# Antibody Fv designs against a bacterial DUF7660 domain-containing protein

Target, a bacterial DUF7660 domain-containing protein: MNDLDLYSSETSAVKSRHDFIEFLNNLLTDYQKTGKNWENQNLRDFLEALASYAADVDGYYQNLAKAGGEEIDADTASWRVFADMLRSATVYE

Starting Fv, with the heavy chain (HC) and light chain (LC) each numbered sequentially: VH: QVQLQQSGAELMKPGASVKISCKATGYFISRSVIAWVKQRPGHGLEWIGEIDALRGTANYNEKFKGKATFTADTSSNTAYMQLSSLTSEDSAVYYCARMRKLSASMRYWGQGTTLTVSS VL: DIQMTQTTSSLSASLGDRVTISCRASQDIDDYLNWYQQKPDGTVKLLIYYADYLKSGVPSRFSGSGSGTDYSLTISNLEQEDIATYFCQQAFNTPLTFGGGTKLEIK

All structures and changes in binding described here are predictions, not measurements.

(1) HC R100Y with LC S56T is predicted to bind far worse than the starting design, which remains the incumbent. HC Arg100 in CDR-H3 forms a salt bridge with target Glu48 and hydrogen bonds with Asn40 and the Asp45 backbone, whereas LC Ser56 in CDR-L2 only grazes target Gln41. The edited complex cannot be modelled reliably. Removing a positive charge from this acidic patch is the likelier cause, although neither edit is tested alone.

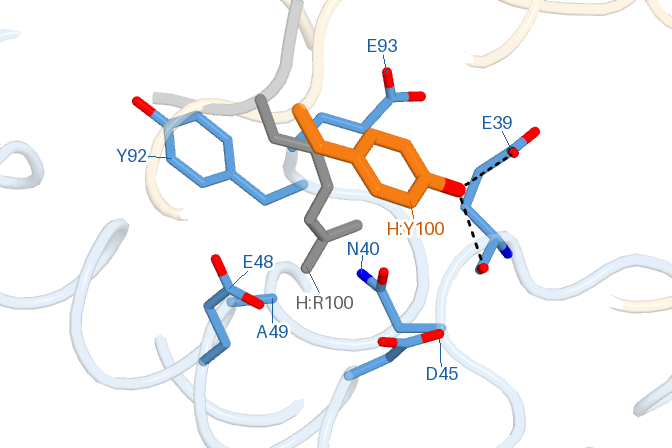
HC R100Y, with the old side chain gray, the new one orange, and target residues including Asn40, Asp45 and Glu48 blue. Throughout, dashed lines are the polar contacts of just the one model drawn; the text follows the consensus of the predictions, so the two can differ.

(2) HC R107Y with LC Y50W is strongly disfavored by the calculation. In the incumbent, HC Arg107 in CDR-H3 pairs with target Glu39 and Glu93, and LC Tyr50 in CDR-L2 rests against target Arg44. No dependable structure emerges for the new design. Tyrosine cannot replace the salt bridges and tryptophan needs more room, so either edit could be responsible.

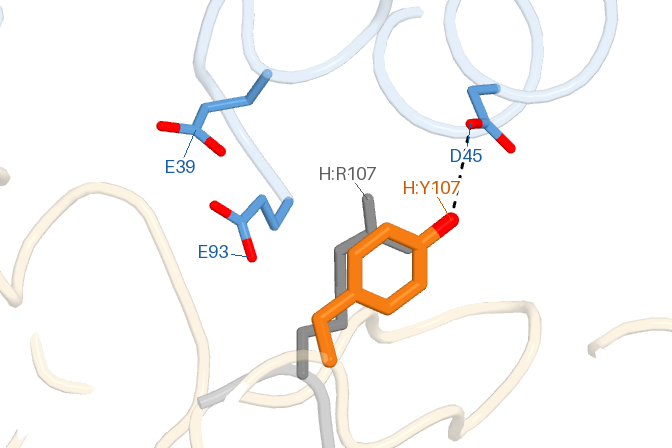
HC R107Y with target Glu39, Asp45 and Glu93.

(3) HC F28P/R31Q, in CDR-H1, is predicted to bind about as well as the incumbent and is not kept. HC Phe28 covers target Met1, Asn2, Asp3 and Leu6, while proline reaches only Asp3. HC Gln31 replaces arginine's salt bridge to target Asp3 with a hydrogen bond and loses contact with Val91, but keeps the backbone hydrogen bond to Glu93. The lost contacts may be worth little, or the two edits may offset each other.

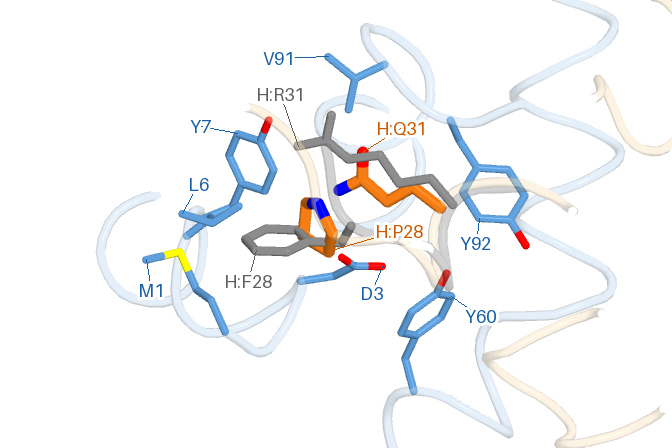
HC F28P/R31Q with target Met1, Asp3, Leu6, Val91 and Tyr92.

(4) HC S30G/R31F is a poorer predicted binder than the incumbent. HC Phe31 gives up the salt bridge to target Asp3 and lies against Tyr60, Val91 and Tyr92, plausible partners for an aromatic ring. HC position 30 makes only marginal contact as either serine or glycine. Glycine may loosen CDR-H1, but its effect cannot be separated here from that of the lost charge.

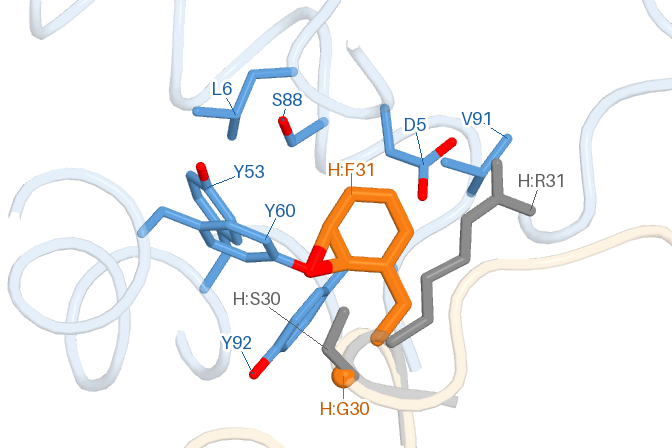
HC S30G/R31F with target Leu6, Tyr60, Val91 and Tyr92.

(5) HC R31F with LC F92Y is predicted to bind better and becomes the incumbent. HC Phe31 loses the salt bridge but still contacts target Asp3, Val91 and Tyr92, and adds Leu6. LC position 92, in CDR-L3, has no lasting target contact before or after. A ring seems to suit this largely hydrophobic patch, yet the same edit appears in design 4, so the accompanying edits evidently matter.

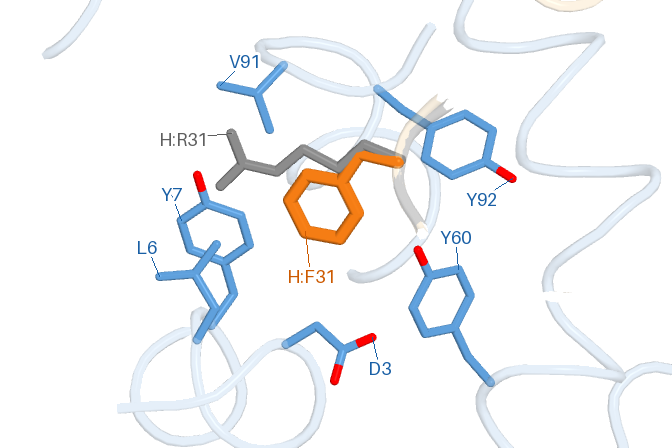
HC R31F with target Asp3, Leu6, Val91 and Tyr92.

(6) LC Y32W/Y49W is far less likely to bind than the incumbent, by the model. LC Tyr49, a framework residue, hydrogen bonds to target Asn42 and Asp45, while LC Tyr32 in CDR-L1 merely brushes target Arg44. The placement of the edited Fv is uncertain. Exchanging the hydroxyl-bearing ring of LC Tyr49 for a bulkier indole is the more probable cause.

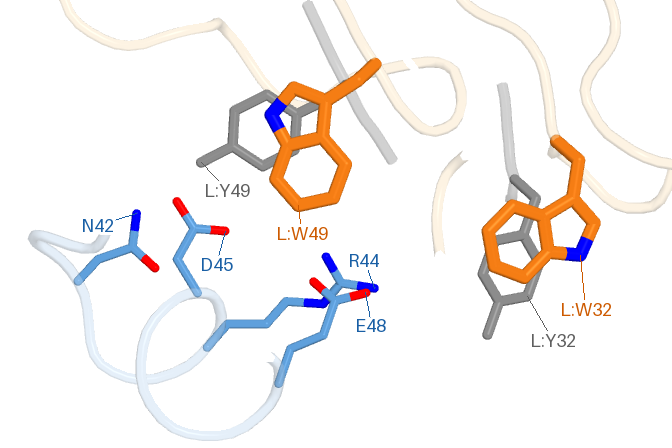
LC Y32W/Y49W with target Asn42, Arg44, Asp45 and Glu48.

(7) HC R98H is predicted to destabilize the complex. HC Arg98 in CDR-H3 forms salt bridges with target Glu39 and Glu93, whereas histidine makes no persistent contact. New contacts from HC Tyr27 to target Val91 and Glu93 do not make up the difference. This single edit suggests that the site needs a long, positive side chain, since histidine is shorter and mostly neutral.

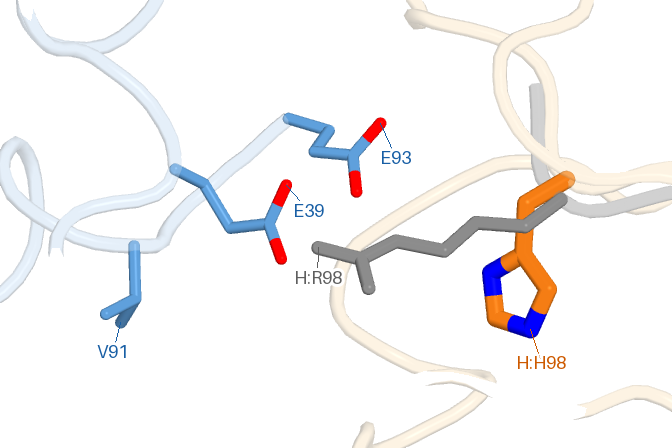
HC R98H with target Glu39, Val91 and Glu93.

(8) HC L54Q/Y108N is a much poorer predicted binder. In the incumbent, HC Leu54 in CDR-H2 sits against target Asp56 and Gly59, and HC Tyr108 in CDR-H3 both leans on and hydrogen bonds to target Glu39. With no trustworthy model of the new complex, the cause is open. Glutamine may be too polar for the helix surface at target Gly59, and asparagine may be too short to reach Glu39.

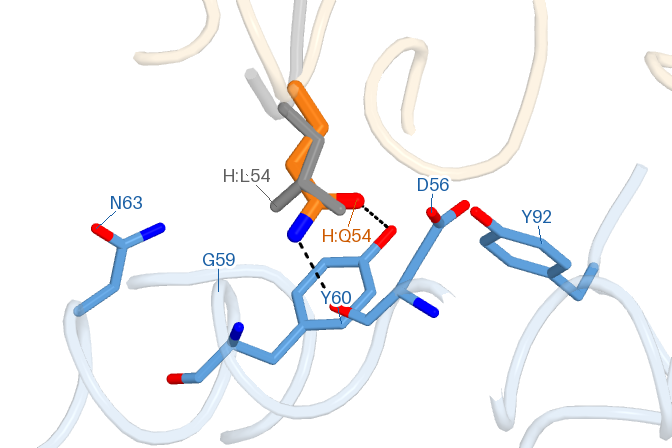
HC L54Q with target Asp56, Gly59 and Tyr60.

(9) HC K101R/S103D, in CDR-H3, is predicted to bind far worse. HC Lys101 pairs with target Asp56 and hydrogen bonds to Tyr92, while HC Ser103 holds target Glu48 through both backbone and side chain. The new contacts cannot be assigned with confidence. Aspartate would probably repel target Glu48, and arginine, though still positive, may not fit where lysine does.

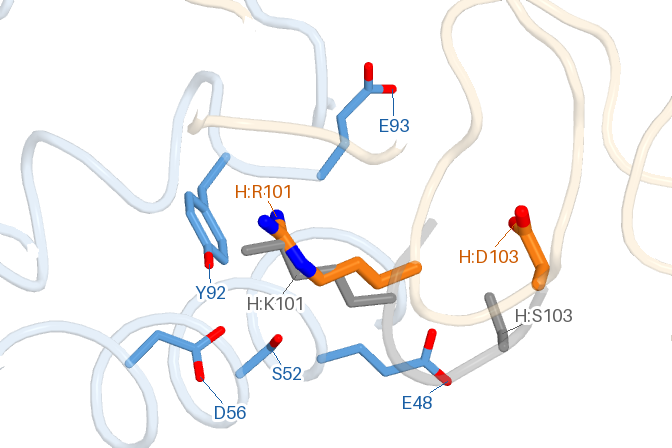
HC K101R/S103D with target Glu48, Asp56, Tyr92 and Glu93.

(10) HC F28P/S30T is favored by the calculation, and both edits are carried forward. HC Thr30 keeps the hydrogen bond that serine makes to target Asp3 in the incumbent, and adds hydrogen bonds and packing with Tyr60. HC Pro28 retains target Asp3 and Leu6 but releases Met1 and Asn2, while HC Phe31 shifts from target Leu6 to Tyr7. The gain may come from engaging target Tyr60, from stiffening CDR-H1, or from both.

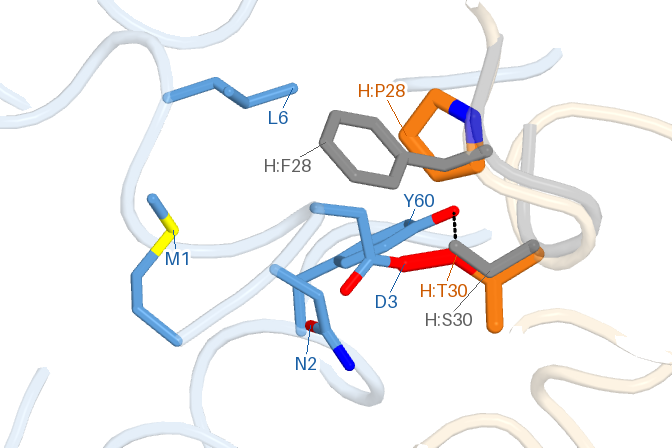
HC F28P/S30T with target Met1, Asn2, Asp3, Leu6 and Tyr60.

(11) HC M99Q is predicted to stabilize the complex and joins the incumbent. Neither side chain at this CDR-H3 position holds a target contact. Elsewhere, HC Arg100 gains a salt bridge to target Glu93 and LC Tyr53 meets target Asn42, while HC Tyr27 leaves target Val91. An indirect effect on loop shape is possible, but the contacts give no direct explanation.

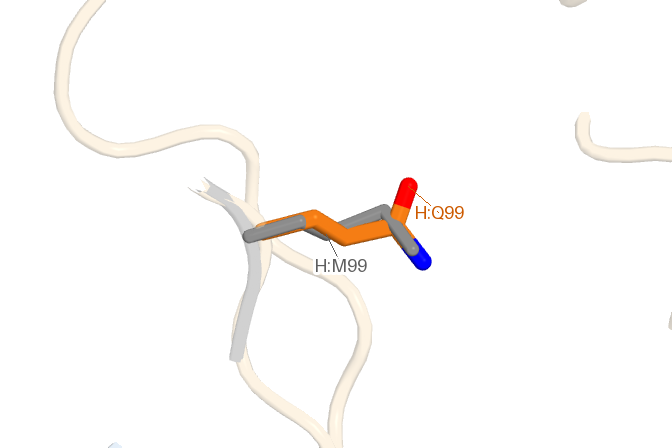
HC M99Q, with no target residue near enough to draw.

(12) HC L54P/R98K is predicted to destabilize the complex greatly. Proline loses the contacts that HC Leu54 makes with target Asp56, Gly59 and Tyr60. HC Lys98 keeps the salt bridge to target Glu93 but not that to Glu39, which also parts from HC Arg107. Both edits plausibly contribute, and positive charge alone apparently does not reproduce arginine's reach across two carboxylates.

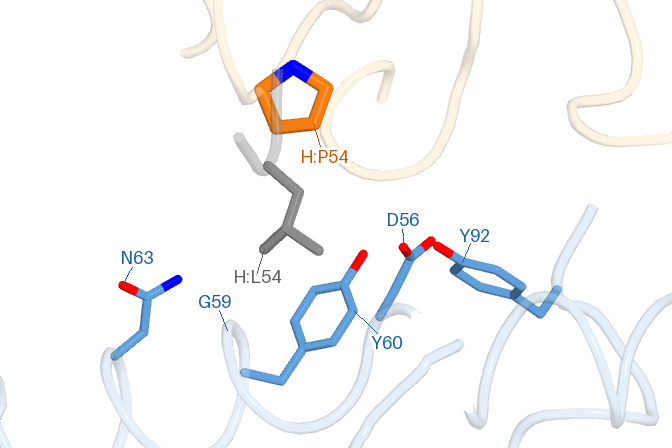
HC L54P with target Asp56, Gly59 and Tyr60.

(13) HC F31Q/S32G is less likely to bind, by the model. HC Gln31 gains a hydrogen bond to target Asp3 but loses the ring's contacts with Leu6, Tyr60 and Val91, along with the backbone hydrogen bond to Glu93. HC position 32 stays at the edge of contact. Reduced hydrophobic packing is a likely cause, perhaps compounded by glycine's flexibility.

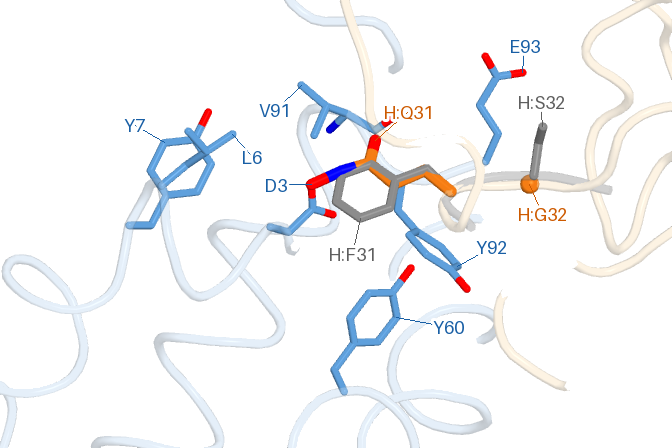
HC F31Q/S32G with target Asp3, Leu6, Tyr60, Val91 and Glu93.

(14) HC F31Q/A53P is disfavored by the calculation. The backbone hydrogen bond to target Glu93 survives this time, but HC Gln31 again misses target Leu6, Tyr60 and Val91. Salt bridges from HC Arg100 to target Glu93, and from HC Arg107 and LC Lys55 to target Glu39, also disappear. HC position 53 in CDR-H2 makes no sustained contact as either residue, so any effect of proline is presumably indirect.

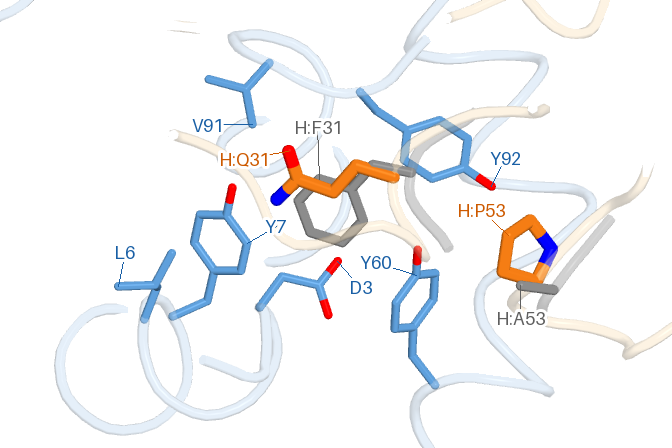
HC F31Q/A53P with target Leu6, Tyr60, Val91 and Tyr92.

(15) HC F31Q with LC Y32N is predicted to bind worse. HC Gln31 retains only packing with target Tyr92 and the backbone bond to Glu93, and LC Asn32 loses tyrosine's glancing contact with target Arg44. HC F31Q is never tested alone, but a decline alongside three different partner edits points to the missing ring.

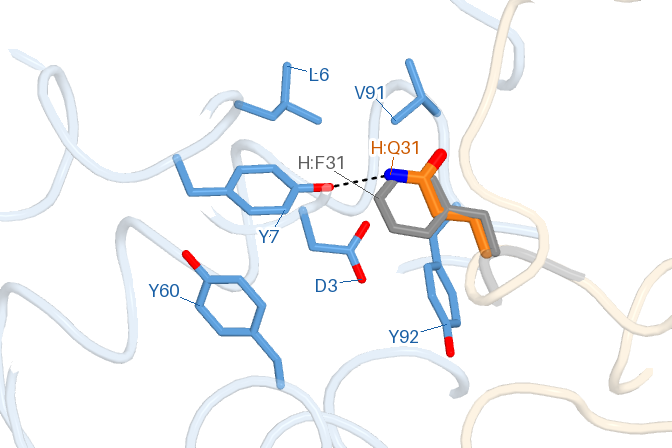
HC F31Q with target Asp3, Leu6, Tyr60, Val91 and Tyr92.

Design 11 is the best overall. It carries HC F28P/S30T/R31F/M99Q and LC F92Y, and is predicted to bind far better than the starting Fv, with a confidently modelled interface.

Final sequence: VH: QVQLQQSGAELMKPGASVKISCKATGYPITFSVIAWVKQRPGHGLEWIGEIDALRGTANYNEKFKGKATFTADTSSNTAYMQLSSLTSEDSAVYYCARQRKLSASMRYWGQGTTLTVSS VL: DIQMTQTTSSLSASLGDRVTISCRASQDIDDYLNWYQQKPDGTVKLLIYYADYLKSGVPSRFSGSGSGTDYSLTISNLEQEDIATYFCQQAYNTPLTFGGGTKLEIK

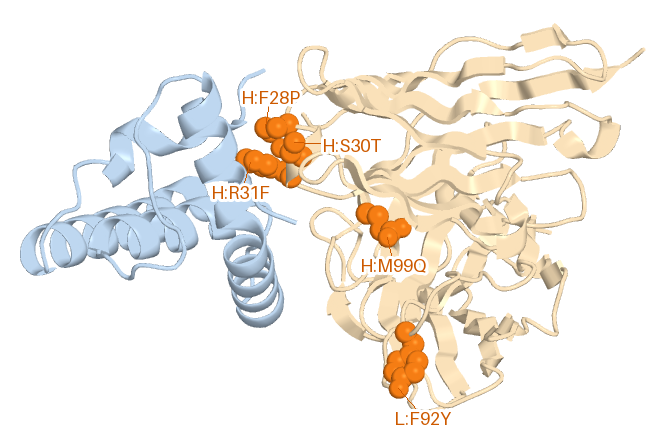
The whole final complex, with the target pale blue, the binder pale orange, and side chains that differ from the start as orange spheres.

The predictions favor a binder that meets this acidic target with a positively charged CDR-H3. Arginine at HC 98 spans target Glu39 and Glu93 and has the most direct support. Paired edits also argue for keeping HC Arg100, Lys101 and Arg107, which face target Glu48, Asp56 and Glu39, respectively. Around them, the favored designs retain hydroxyl groups at HC Ser103, HC Tyr108 and LC Tyr49 for hydrogen bonds to target carboxylates.

Beside this charged region, the calculation prefers nonpolar packing: phenylalanine at HC 31 against target Leu6, Tyr60, Val91 and Tyr92, and leucine at HC 54 over target Gly59. HC Pro28 and Thr30 are favored as a pair, and HC Gln99 helps without a steady contact of its own. The edits to avoid, judging mostly from paired changes, are those that remove or reshape the basic CDR-H3 side chains, place an acid beside target Glu48, replace the hydrogen-bonding tyrosines, or give up the packing at HC 31 and 54.